# Tuning a nanobody against a DUF4288 protein

The target was a DUF4288 domain-containing protein from Oceanospirillales.

Target sequence: MSEWKVYAVKTLYRTKTSGVAHSQAEGYSDEFDMVEERIVTIKARSFDEATKRAEREAEEYASDSFINPFGQQVSWYFTGESVAFEPFDSVPANIEVFSNTYLIPRTMSDEQLGDNVLGVAHENEQNLRLNFLNSELAGFR

Starting nanobody, numbered sequentially along the chain: QVQLQESGGGLVQPGGSLRLSCAASGSDYGIFMGGWYRQPPGKQREWVATIIADILIYYADSVKGRFAISRDNAKNTVYLQMNDLKPEDTAVYYCNALIGRKQSWGQGTQVTVSS

This is the structural model for those sequences.
């Protein structure tokens, strides 16, 4: 019989930009997407249960969109990339404990992002640098 | 509930300077994308400047070289330094910001450039 524990689940979110940018924005480049790394705590009886609950929450979390200054629609989505871990110390359940937002090249796939940030085993031979905002992310912990 | 509060508007003579501030409250998230818009009397709201993650900065042609946008992450605030002000800069200035994936607008601050 599995016992209740508090798990942490890291989820990755990304923007998709659509529409034509207004010509008024000289020098505007749509070469980048926004990414959010987020960690929530979940009380569950297994890693699998915690992951499934966190991923359902992630789909609801990622429902927002906005219009950027250049007239394009920007929509958030959950990439499907996640990792669960058990914290060393006691932590409250059902809270957000971390969020960081940064830019990535639009050419980076969701799989490459997941490999670089989450340490997923199917990482290709070349690591892409994610270091437009934060040197810790370029190191891939 | 996220709130944006503009400040720093006022009456100034041509050639003068003002610094606008836009402070965010009501969120644990910081401003990721901040921007300024303005609405001149009898005209539609127009874009002025945008800053994203302290890395990407864009200006409308009409203000390049005179205005400077900046951000203070510790205060969760975006600034617009306006130099060499002209009568055509007269407008209500609005802050817009992306905070925690949601876009929010401020209430506006009046800038009047007149002798």
């Amino acid at each position: 019989m599995s016992e209740w524990k508090v798990y942490a689940v890291k989820t990755l979110y990304r923007t998709k930009t659509s529409g034509v940018a207004h010509s008024q924005a000289e020098g505007y480049s749509d070469e980048f997407d926004m990414v959010e790394e987020r960690i929530v705590t979940i009380k569950a009886r297994s890693f699998d249960e915690a992951t499934k609950r966190a991923e359902r929450e992630a789909e609801e979390y990622a429902s927002d969109s906005f219009i950027n200054p250049f007239g394009q629609q920007v929509s958030w989505y959950f990439t499907g990339e996640s990792v669960a871990f058990e914290p060393f110390d006691s932590v409250p359940a059902n809270i957000e404990v971390f969020s960081n937002t940064y830019l990535i090249p639009r050419t980076m796939s969701d799989e490459q992002l997941g490999d670089n940030v989450l340490g997923v085993a199917h990482e290709n031979e070349q690591n892409l640098r994610l270091n437009f905002l934060n040197s810790e992310l370029a190191g891939f912990r | 509930q996220v709130q944006l509060q503009e400040s720093g508007g006022g009456l100034v003579q041509p050639g003068g300077s003002l610094r606008l501030s836009c402070a965010a409250s009501g969120s644990d998230y910081g401003i990721f994308m901040g921007g300024w818009y303005r609405q001149p009397p009898g005209k539609q709201r127009e874009w002025v400047a945008t800053i994203i993650a302290d890395i990407l900065i864009y200006y409308a042609d009409s203000v390049k070289g005179r205005f400077a946008i900046s951000r203070d992450n510790a205060k969760n605030t975006v600034y617009l330094q306006m130099n060499d002000l002209k009568p055509e800069d007269t407008a209500v200035y609005y802050c817009n910001a992306l905070i925690g994936r949601k876009q929010s607008w401020g209430q506006g601050t009046q800038v009047t450039v007149s002798s």

Every structure and every effect on binding described here was predicted by computer, not measured.

## The CDR2 edge and the acidic patch

The first mutant carried Y58N, replacing a CDR2 tyrosine that lay against the target's loop residues Y28 and F70. Predicted binding worsened sharply. The complex could no longer be modelled with confidence, which suggests that a small amide was a poor substitute for the ring.

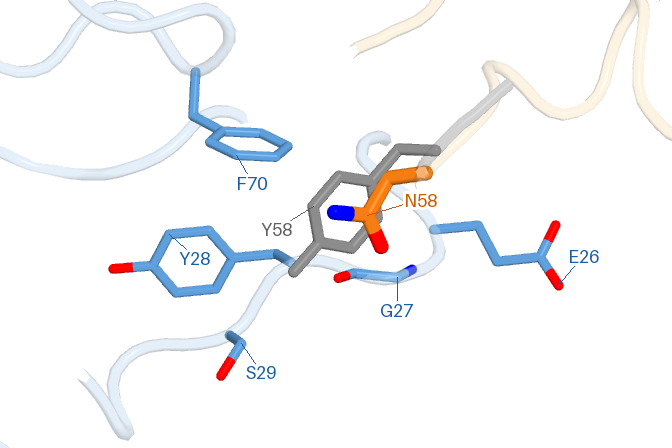
Y58N near target Y28 and F70, with the old side chain in gray, the new one in orange and target residues in blue. Each close-up shows one of several predicted models, with close polar atoms joined by dashes; the text follows the consensus of the predictions, so the two can differ.

Y29R changed a CDR1 tyrosine that hydrogen-bonded to target Y61 and E96 and touched S99. The predicted effect was stronger binding, and this mutant became the parent sequence. Arginine kept the bond to Y61 and formed salt bridges with target E36 and E96, which probably outweighed having the target's positive R38 nearby.

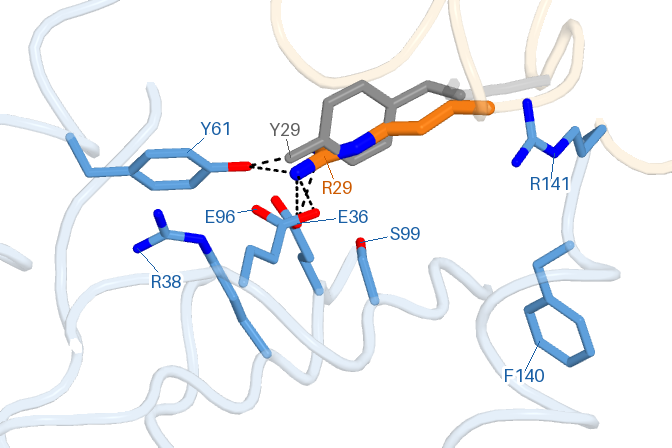
Y29R among target E36, R38, Y61, E96 and S99.

In CDR3, R101N replaced an arginine that rested against target Y61, D64 and W76, paired with the charge of D64 and hydrogen-bonded to the Y61 backbone. The swap yielded a looser predicted binder. Asparagine still reached W76 and even added a hydrogen bond to Y61, but lost D64. It may have been too short and polar for this partly aromatic site.

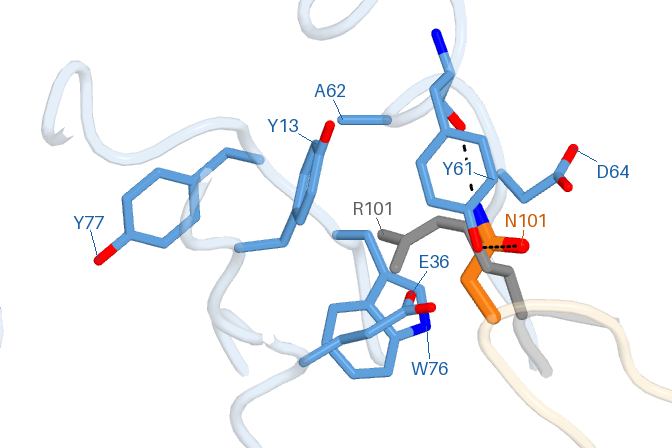
R101N beside target Y61, D64 and W76.

R29S exchanged the arginine that paired with target E36 and E96. With it, the nanobody was predicted to grip far worse than the parent sequence. Serine made no lasting contact, presumably lacking both the reach and the charge to engage the acids.

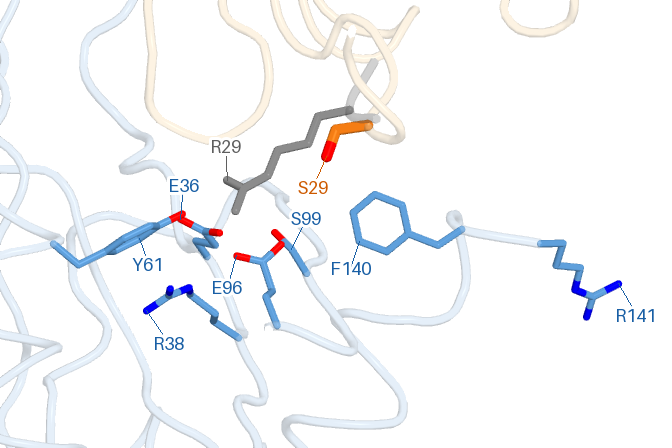
R29S with target E36, Y61 and E96.

## The hydrophobic strand surface and its neighbours

F32A changed the CDR1 ring that covered the target's strand residues M34, T101, Y102 and L103. This mutant was expected to stick less well than the parent sequence. Alanine touched only T101, and the nanobody's W47 also lost contact with target F70. A methyl group probably left too much of this largely nonpolar surface uncovered.

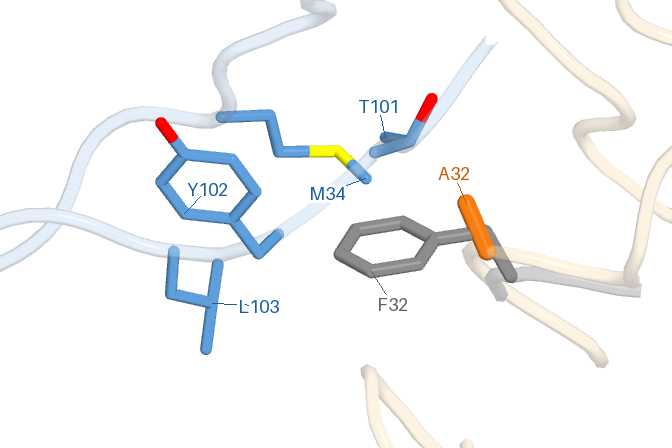
Nanobody swap F32A facing target M34, T101, Y102 and L103.

The next mutant combined L56Y and Y59F in CDR2. L56 sat against target F32 and L103, while Y59 only grazed target A25 and E26. Computed binding weakened. The new tyrosine kept leucine's partners, and F59 brushed A25, so the contacts offered no clear explanation, and neither swap could be blamed alone.

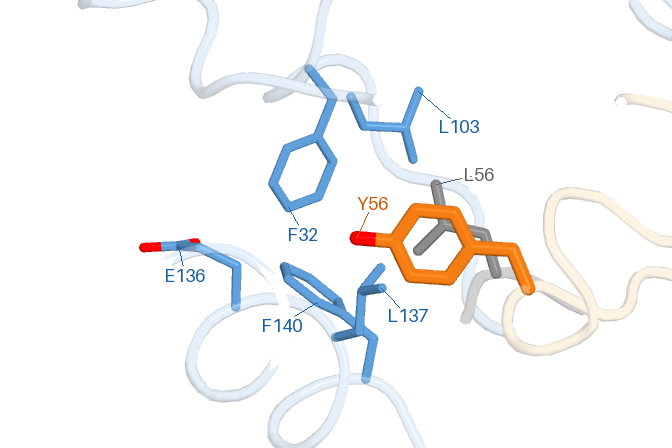
L56Y next to target F32 and L103.

R29G and K102Y together replaced two charged residues: the arginine paired with target E36 and E96, and a CDR3 lysine paired with target D64. The modelled result was much weaker binding. Glycine had no stable partner, and tyrosine hardly reached D64. The missing salt bridges were the likely cause, though the share of each swap was unclear.

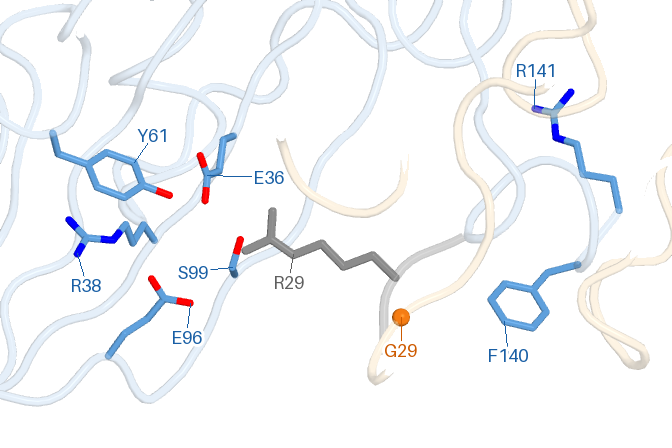
R29G near target E36, Y61 and E96.

L56F, on its own, changed the leucine that met target F32 and L103. It gave a looser binder in the prediction. Phenylalanine touched the same two residues, so no lost contact accounted for this. Taken with the tyrosine mutant, it hinted that leucine's compact, branched shape fitted better than a ring.

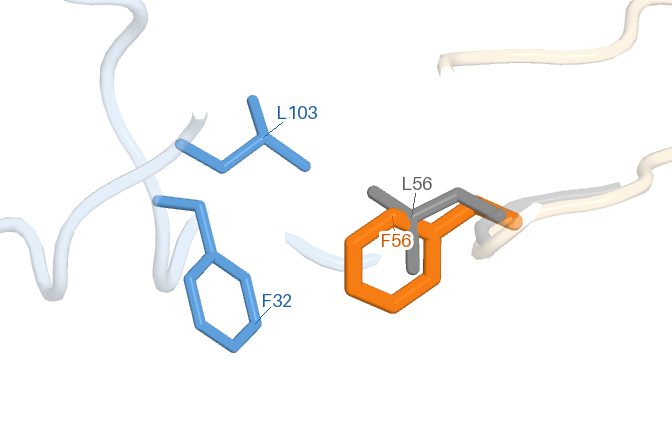
L56F against target F32 and L103.

## CDR1 and the target's loops

D28S replaced a CDR1 aspartate that had no consistent contact with the target. The nanobody's predicted grip stayed about the same, and the swap was not kept. Serine found no partner either, so this position seemed to contribute little to the interface.

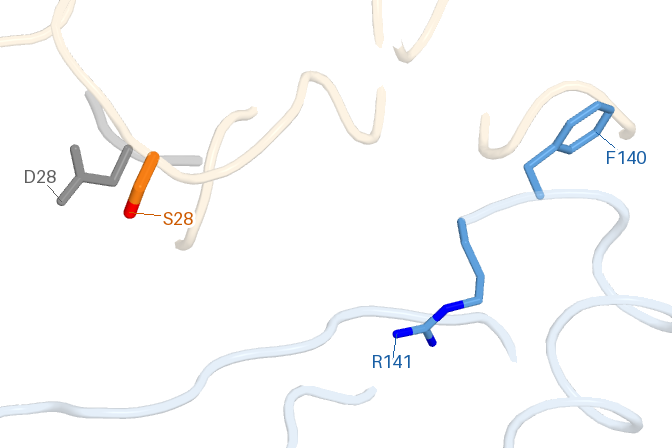
D28S with target F140 and R141.

Another mutant joined R29M with F32V, altering both the arginine at the target's acidic patch and the ring over target M34, T101, Y102 and L103. It was predicted to stick far worse than the parent sequence. Methionine touched only target S99, and valine kept just M34 and T101. New contacts from nanobody M33 to target M34 and from nanobody R101 to target E36 apparently could not make up for the lost charge and coverage.

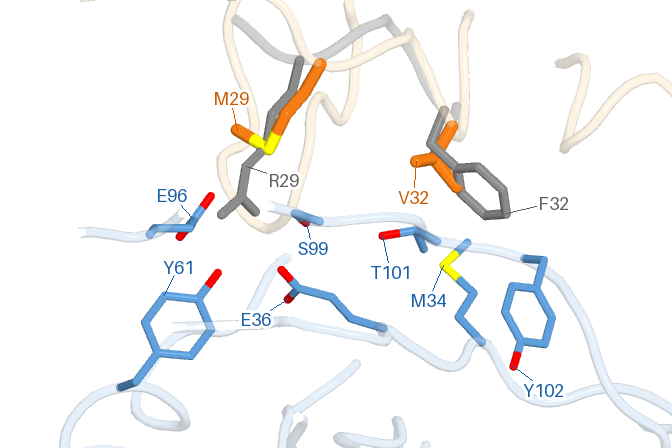
R29M and F32V with target M34, E36, S99 and T101.

R29S was then paired with Y58D. In the parent sequence, R29 bridged to target E36 and E96, and Y58 leaned on target G27, Y28 and F70. Predicted binding fell steeply. No reliable bound arrangement emerged, so contacts could not be read, but the result agreed with the earlier single swaps to small polar residues at each position.

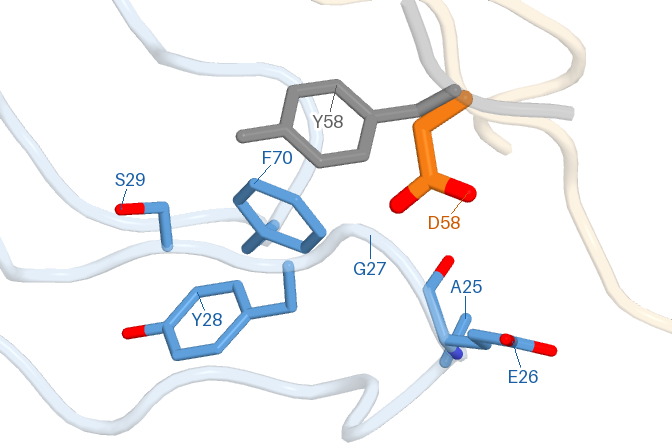
Y58D beside target E26, G27, Y28 and F70.

## CDR3 and the surrounding contacts

Y59E and R101I came together. Y59 skimmed target A25 and E26, while R101 lay along target Y61 and W76 and formed a salt bridge with D64. The expected effect was stronger binding, and both swaps entered the parent sequence.

Isoleucine nestled against target E36, Y61 and W76, whereas E59 only brushed A25. The nanobody's R29 also shifted: it kept target E36, gave up E96 and Y61, moved away from the like-charged R38, and hydrogen-bonded to S99 and T101. Nonpolar packing at nanobody position 101 and this rearrangement plausibly helped, but neither swap was tested alone.

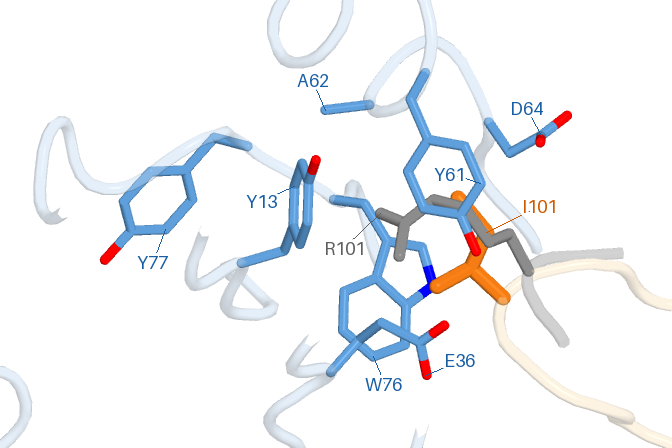
R101I among target E36, Y61, D64 and W76.

Y58F removed the hydroxyl from the ring that touched target G27, Y28 and F70. It yielded a binder predicted to be about equal to the parent sequence, which kept its tyrosine. Phenylalanine contacted target G27 and S29, suggesting that having a ring here mattered more than the hydroxyl or the exact partners.

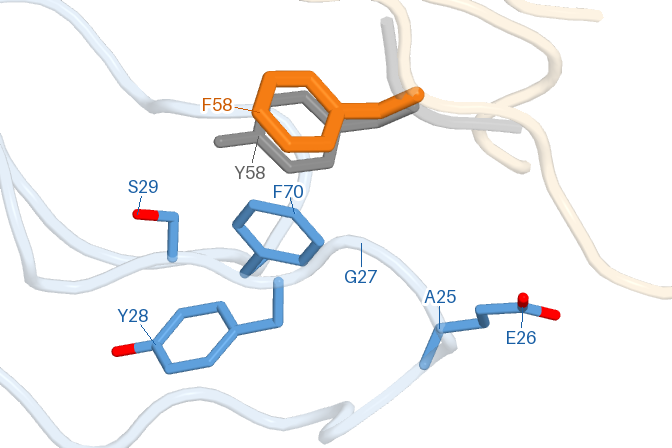
Y58F near target G27, Y28, S29 and F70.

R29G, this time alone, replaced the arginine now engaged with target E36, S99 and T101. The nanobody's computed grip was worse. Glycine held none of these partners, so arginine appeared to remain useful in its new arrangement. A backbone hydrogen bond gained between nanobody I101 and target E36 did not seem to compensate.

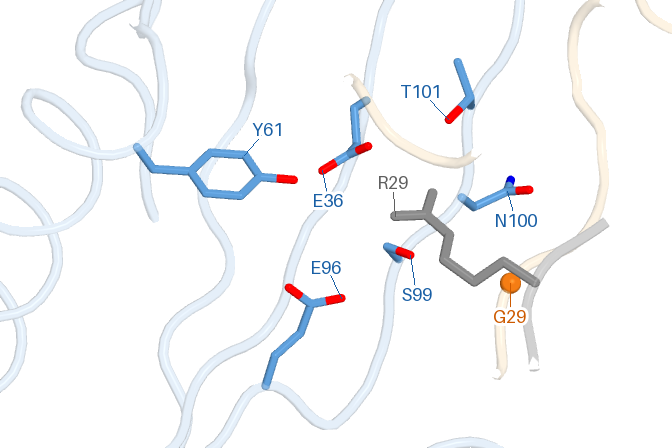
R29G with target E36, S99 and T101.

Q103M changed a CDR3 glutamine that rested on target F66. The mutant was predicted to stick better than the parent sequence, and the swap was kept. Methionine touched the same residue, so the contacts alone did not explain the gain. Its flexible, nonpolar side chain may have suited the aromatic ring better than an amide did.

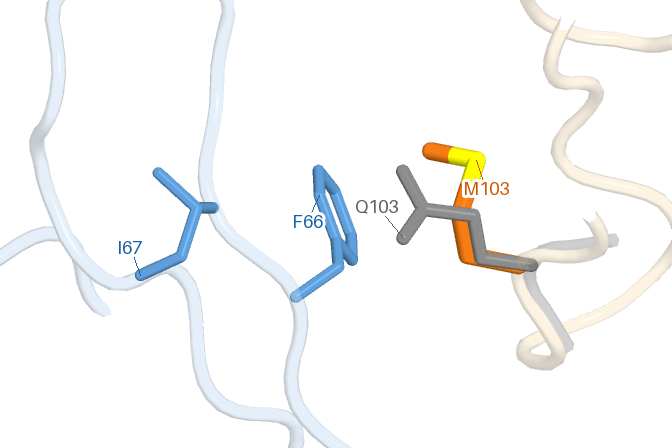
Q103M beside target F66 and I67.

## The whole interface

The best design carried Y29R, Y59E, R101I and Q103M. It was predicted to bind far better than the starting nanobody, with a confidently modelled interface.

Final sequence: QVQLQESGGGLVQPGGSLRLSCAASGSDRGIFMGGWYRQPPGKQREWVATIIADILIYEADSVKGRFAISRDNAKNTVYLQMNDLKPEDTAVYYCNALIGIKMSWGQGTQVTVSS

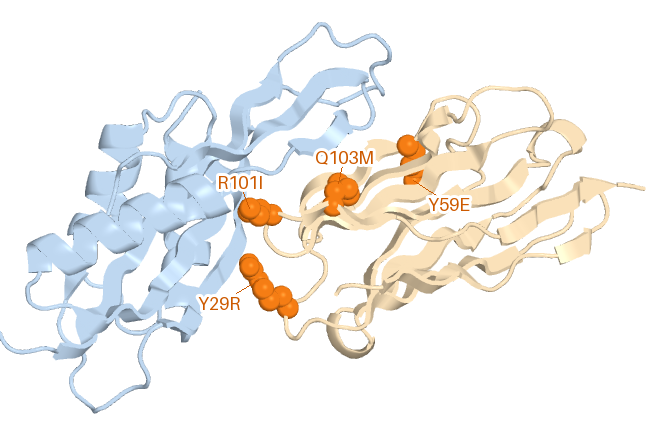
The final complex, with the target in pale blue, the nanobody in pale orange and side chains that differ from the start as orange spheres.

The predictions favored a largely hydrophobic nanobody face with a well-placed positive charge. That charge was arginine at position 29, reaching target E36. Around it, they favored phenylalanine at 32 over the target's strands, leucine at 56 against target F32 and L103, and an aromatic ring at 58 beside the target's G27 loop. In CDR3 they favored methionine at 103 on target F66 and, less certainly because it arrived with Y59E, isoleucine at 101 against target Y61 and W76.

The nanobody's M33, W47, T50, I52 and L98 added packing, and its K64 and K102 paired with target E26 and D64, respectively, though none of these was probed alone. The swaps to avoid, by these predictions, were small or uncharged residues at nanobody position 29, smaller side chains at 32, rings at 56, small polar residues at 58 and asparagine at 101.